Side-chain replacements in a minibinder against an Azospirillum PilZ domain-containing protein

The starting design is a 68-residue minibinder that lays its first and third helices against a PilZ domain-containing protein from Azospirillum.

Target sequence: MPKFDLYVVRPPEGSATVTAIPEDKQQSSQAALRNLSRAGCVVKPLGDIDLSFVKKSEAQIKLELVVRQMFAASAYKPPVSIVW

Starting design: MSKEEKVDRISQLMPEAVAKGYGEGSPEAERLIREAEEIAKDSPDVRKSLRVLLNIAEVIAEERRANS

Predicted starting complex, target first:
Amino acid sequence: MPKFDLYVVRPPEGSATVTAIPEDKQQSSQAALRNLSRAGCVVKPLGDIDLSFVKKSEAQIKLELVVRQMFAASAYKPPVSIVW
Amino acid sequence: MSKEEKVDRISQLMPEAVAKGYGEGSPEAERLIREAEEIAKDSPDVRKSLRVLLNIAEVIAEERRANS
């Protein structure tokens, strides 16, 4: 089921990134998010996106594309990182 | 319009809204957001997706203000 929980991760220096966590990897990814928070990153939930009406492989590509396009449109340079 | 078509259209509108200055009082960006909201209004799943994209747009707006 192509449902993703999204978070913004803002390091103490440098640019924010968006992390998308597929539903079936929530437990392992939460440990990684806690480690980032301990290292001084601000981690905030953005909500979940349900793309169950598209194929799982296409859902990841669509989500990455729209997020990259939004950051590019801002002239804001940091690479968008989407972790699956 | 199917849910997929709605999300595809919203995915085209959101980068444009950012480009037009979302979060900076831009009437053009506000119009694009209203269009996205109208597309999503009768589908809860699409409305949730739109809200996440709006949250991302706000992150971008915050970054732009911090780097002004």

Binder helix 1 runs from the target's Phe53 loop along a target helix bearing Lys62, Val66 and Met70. Helix 3 shares the contact with Met70 and also covers target strand residues, including Leu6, Arg10 and Leu46. All structures and binding effects here are computed, and none has been tested experimentally. Each round makes replacements in the incumbent, the best design so far.

Round 1. Carrying K48S, the binder is predicted to bind about as well as the incumbent. This helix 3 position loses its salt bridge to target Asp48 but also sheds a like-charge neighbor, so the effects may cancel. Lys48 stays.

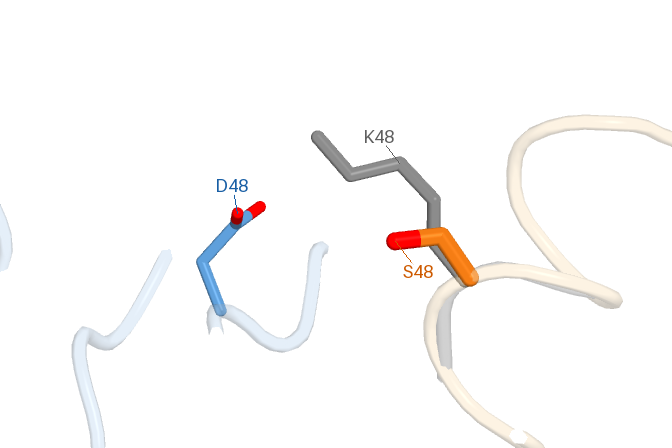
K48S beside target Asp48, with the old side chain gray, the new one orange and the target blue. Throughout, dashed lines are the polar contacts of just the one model drawn; the text counts only contacts that most of the models share.

Round 2. The V18L and I60Q variant binds less strongly in the model. Binder Val18 and Ile60 both rest on target Met70, from helices 1 and 3 respectively. Extra bulk or polarity may suit that patch poorly, but the variant cannot be placed reliably.

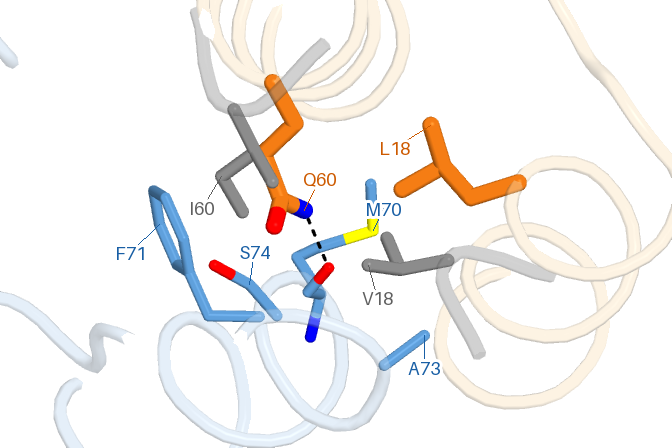
V18L and I60Q with target Met70, Phe71, Ala73 and Ser74.

Round 3. Should N55I and I56W be adopted, the predicted hold on the target is far weaker. Isoleucine cannot reproduce the hydrogen bond from binder Asn55 to the target's Leu46 backbone, and tryptophan may crowd target Met70. Without a trustworthy pose, either cause is conjecture.

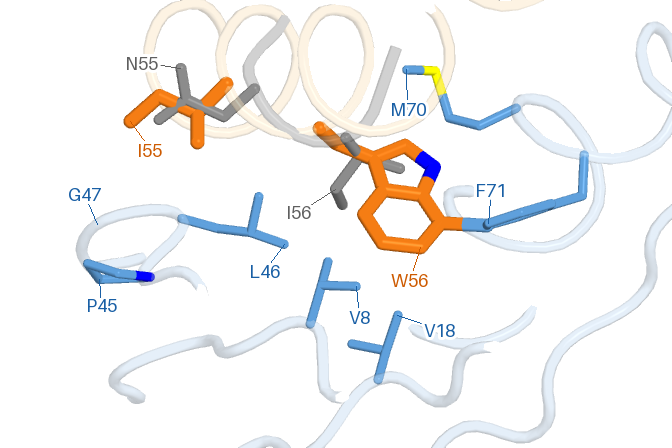
N55I and I56W near target Leu46, Met70 and Phe71.

Round 4. With P15D and A57I, modeled binding is greatly impaired. Binder Pro15 lies against target Gln69 and Met70, and binder Ala57 grazes that methionine. Charge or bulk could be costly here, though the variant's placement is too uncertain to say.

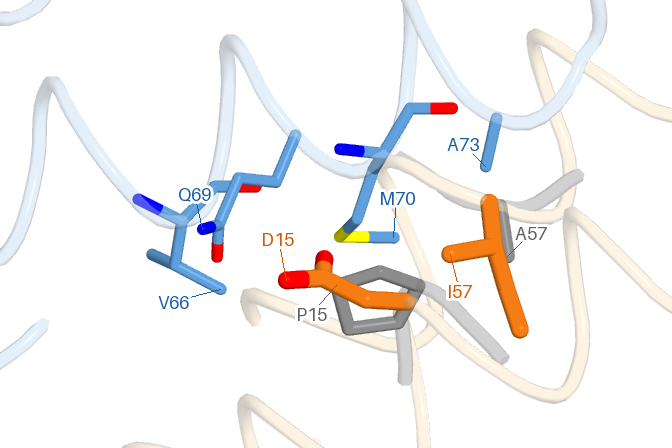
P15D and A57I laid onto the earlier design's pose, with target Val66, Gln69, Met70 and Ala73.

Round 5. The P15L and V59A variant is expected to bind less strongly. Binder Leu15 keeps the proline's partners, but Ala59 hardly reaches target Val8, and binder Met14 and Leu53 lose packing on the target helix. Thinner nonpolar contact may explain the loss. The starting design remains the incumbent.

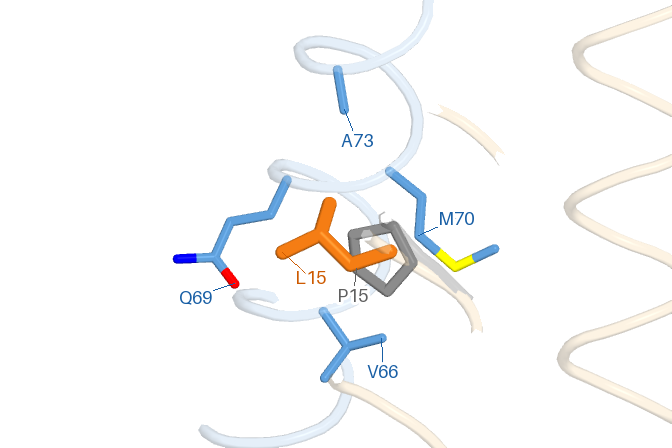
P15L against target Val66, Gln69, Met70 and Ala73.

Round 6. If S49Y is adopted, the target is predicted to be held far more tightly. The serine on helix 3 scarcely meets the target, whereas tyrosine reaches target Ile49 and Leu51, probably covering nonpolar surface that was left open. This becomes the incumbent.

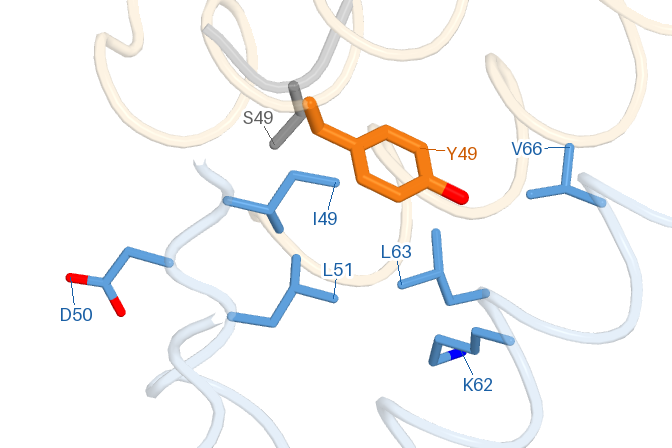
S49Y with target Ile49, Asp50 and Leu51.

Round 7. Carrying K3S and V52F, the binder improves in computed binding. Binder Ser3 still touches target Phe53. Binder Phe52 keeps target Leu6, Leu46 and Ile49 and adds target Leu63, plausibly filling space between strands and helix, although binder Tyr49 loses its packing. Both replacements go forward.

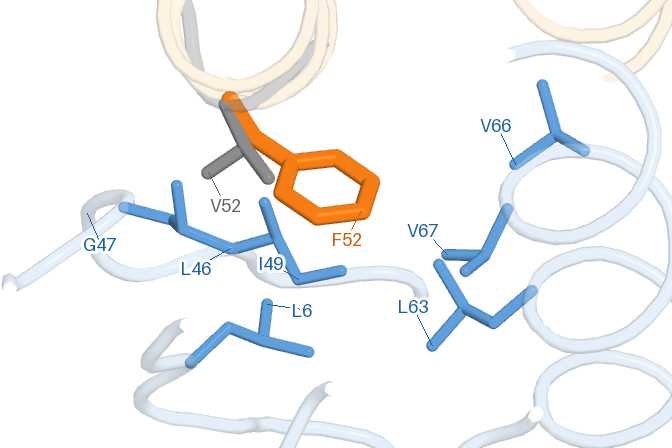
V52F among target Leu6, Leu46, Ile49 and Leu63.

Round 8. The S3K and V59E variant binds about as strongly as the incumbent in the model. Binder Lys3 meets target Phe53 as the serine does, while Glu59 gains packing on target Val8 and a salt bridge to target Lys44. The cost of desolvating the charges may offset that gain. Neither replacement is kept.

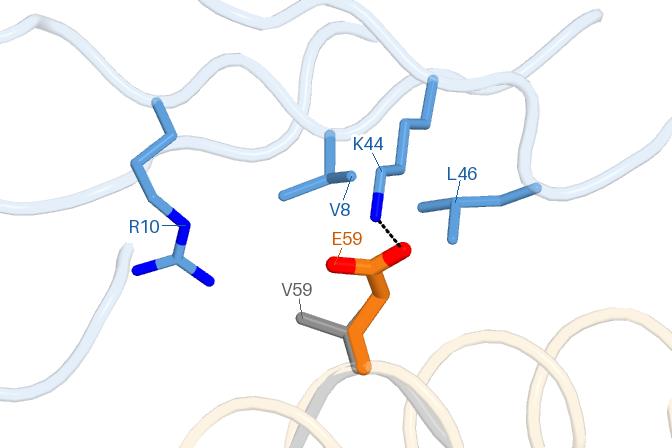
V59E with target Val8, Arg10, Lys44 and Leu46.

Round 9. Should S3K and I56L be adopted, the expected hold is about equally tight. Leucine touches the same target Leu46, Met70 and Phe71 as isoleucine, and position 3 again keeps target Phe53, consistent with little changing. The incumbent stands.

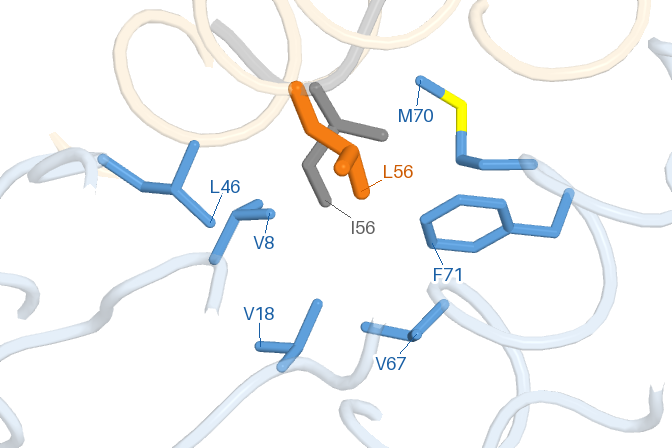
I56L against target Leu46, Met70 and Phe71.

Round 10. With I56T and E63L, predicted binding improves. Binder Thr56 gives up target Leu46 but keeps Met70 and Phe71. Binder Leu63 trades a salt bridge with target Arg10 for packing on that arginine and Tyr76, while binder Phe52 now reaches target Val66 and Val67. Better overall fit may be responsible, but the replacements cannot be credited separately. Both are retained.

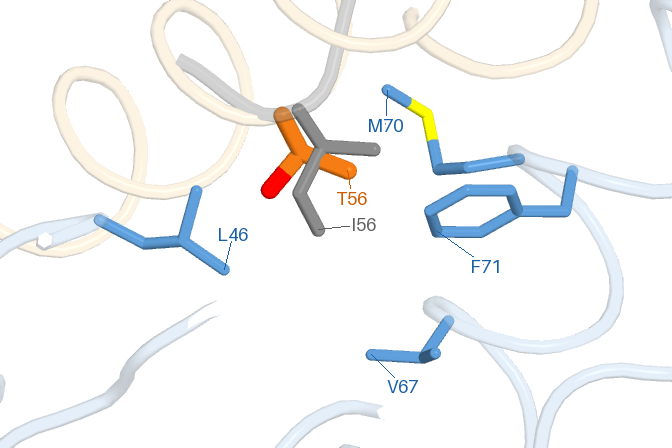
I56T with target Leu46, Val67, Met70 and Phe71.

Round 11. The E4Y and I60M variant is computed to bind far less strongly. Binder Tyr4 still lies on target Phe53 and Val54 but forfeits the salt bridge to target Lys62. Binder Met60 keeps its partners and adds target Ser74. The lost charge pair is a plausible cause, though the methionine may contribute.

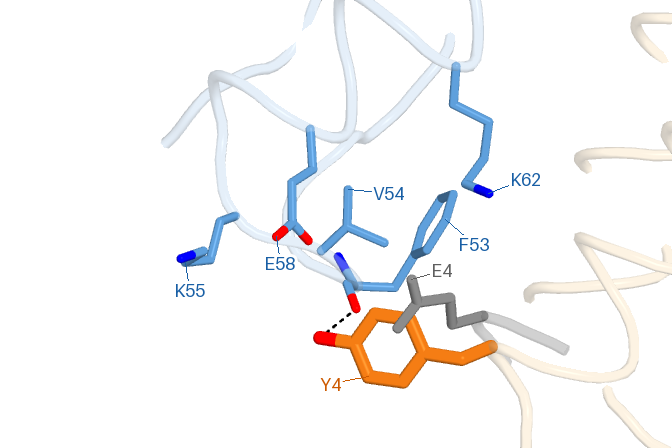
E4Y near target Phe53, Val54, Glu58 and Lys62.

Round 12. If A57S is adopted, the modeled hold is far weaker. Either side chain only brushes target Met70, so direct contacts do not explain the drop. A hydroxyl may disturb the seating of helix 3, as binder Phe52 loses target Val66 and binder Thr56 loses target Phe71.

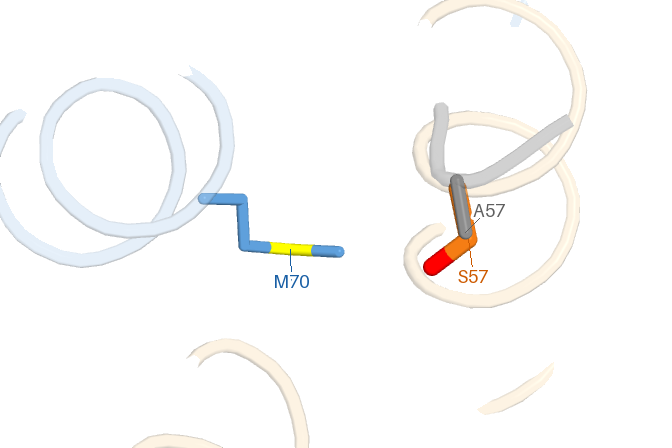
A57S beside target Met70.

Round 13. Carrying A19K, the binder is essentially unchanged in predicted binding. Both residues merely skim target Ala73 from helix 1, suggesting a peripheral position. Ala19 stays.

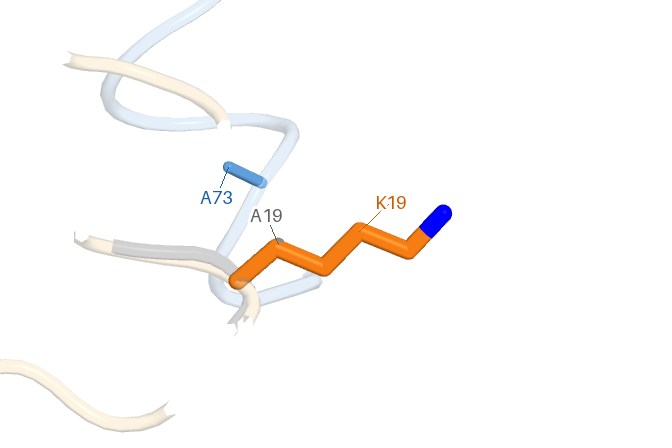
A19K beside target Ala73.

Round 14. The E4Q variant is expected to bind far less strongly. Glutamine is about the same size but neutral: the salt bridge to target Lys62 disappears, and packing on target Phe53 and Val54 fades. This single replacement argues that the charge matters, despite the nearby target Glu58.

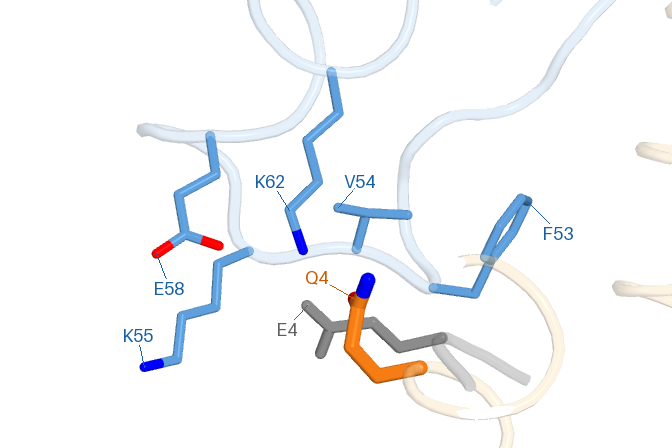
E4Q with target Phe53, Val54, Glu58 and Lys62.

Round 15. Should K48E and L63Q be adopted, the target is predicted to be held far more weakly. Binder Glu48 loses the salt bridge to target Asp48 and may be repelled by it. Binder Gln63 hydrogen-bonds to target Arg10 but leaves Tyr76. Either could be responsible, and helix 1 also loses contacts with the target's Phe53 loop.

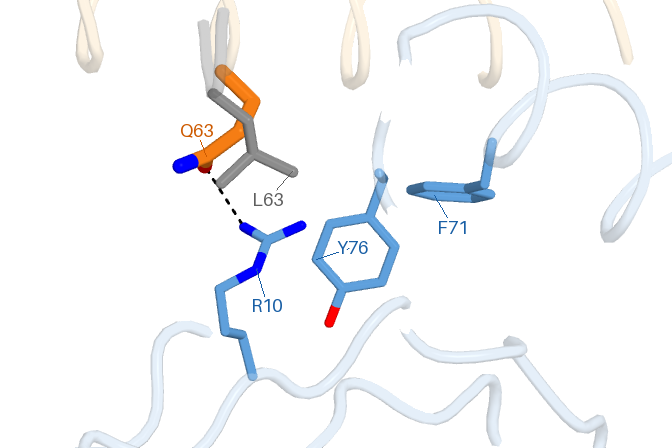
L63Q with target Arg10, Phe71 and Tyr76.

Round 16. With F52V, computed binding is impaired. Valine stays on the target strand around Leu46 but no longer reaches target Leu6, Leu63, Val66 or Val67. This reversion isolates the benefit of the ring, which probably comes from spanning strands and helix.

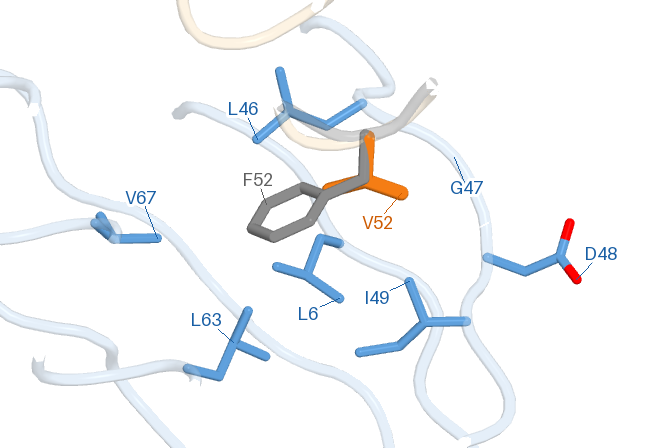
F52V among target Leu6, Leu46, Ile49, Leu63 and Val67.

Round 17. The E62Y and R64N variant binds far less strongly in the model. Binder Tyr62 exchanges a salt bridge with target Lys44 for packing on it and Val42, and binder Asn64 hydrogen-bonds to target Ser74. These gains apparently fail to cover the lost charge pair and looser helix 1 contacts.

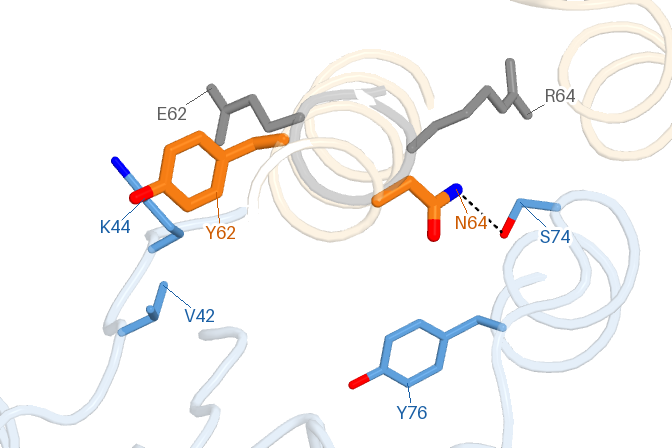
E62Y and R64N with target Val42, Lys44, Ser74 and Tyr76.

Round 18. If L53M is adopted, the expected hold is far weaker. Methionine meets target Val66 and Met70 just as leucine does, so local contacts offer no explanation. Binder Ser3 and Glu4 lose packing on the target's Phe53 loop, which may reflect a shifted binder.

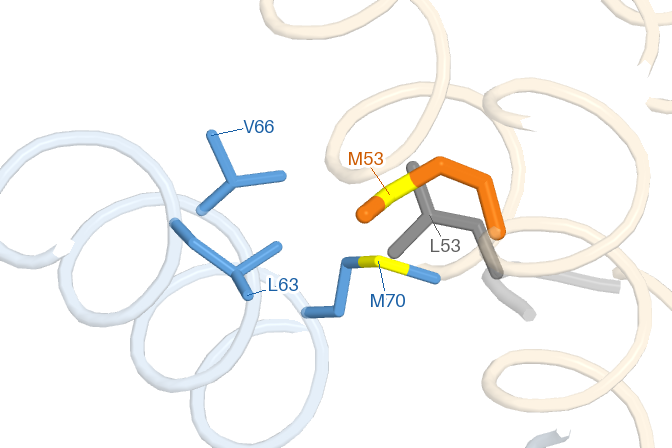
L53M with target Leu63, Val66 and Met70.

Round 19. Carrying T56I and A57E, the binder is greatly impaired in predicted binding. Binder Ile56 touches target Leu46 instead of Met70 and Phe71, while Glu57 hydrogen-bonds to target Ser74. Earlier incumbents accommodate Ile56, so suspicion falls on the glutamate, though this pair cannot prove it.

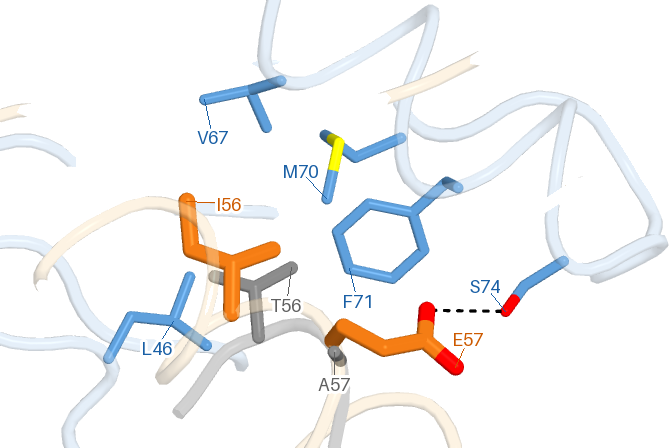
T56I and A57E with target Leu46, Met70, Phe71 and Ser74.

The best design overall is the incumbent from round 10. It carries K3S, S49Y, V52F, I56T and E63L, and is predicted to bind far more strongly than the start, with a confidently modeled interface.

Final design: MSSEEKVDRISQLMPEAVAKGYGEGSPEAERLIREAEEIAKDSPDVRKYLRFLLNTAEVIAELRRANS

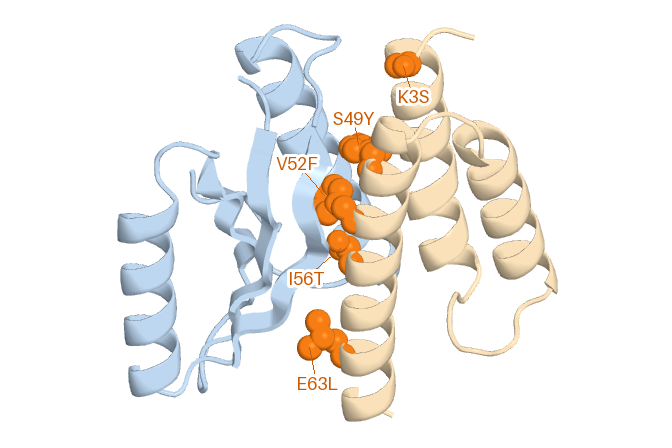
The final complex, with the target pale blue, the binder pale orange and side chains that differ from the start as orange spheres.

The predictions favor a binder that covers the nonpolar surface between the target's strands and its Met70 helix. The clearest gains come from aromatic residues on helix 3: Phe52 spans that surface, and Tyr49 lies on target Ile49. Binder Pro15, Val18, Leu53 and Ile60 surround target Met70, and no variant replacing them helps. Binder position 56 accepts isoleucine, leucine or threonine, the last favored together with leucine at 63, while positions 3 and 19 appear tolerant.

At the edges, the predictions favor a negative charge at binder position 4, facing target Lys62. They also support keeping binder Lys48, Asn55 and Glu62, though less firmly, since those losses come from paired replacements and serine is tolerated at 48. The things to avoid are neutralizing binder Glu4, shrinking Phe52 to valine, putting methionine at 53 and enlarging Ala57, where even serine sharply weakens predicted binding.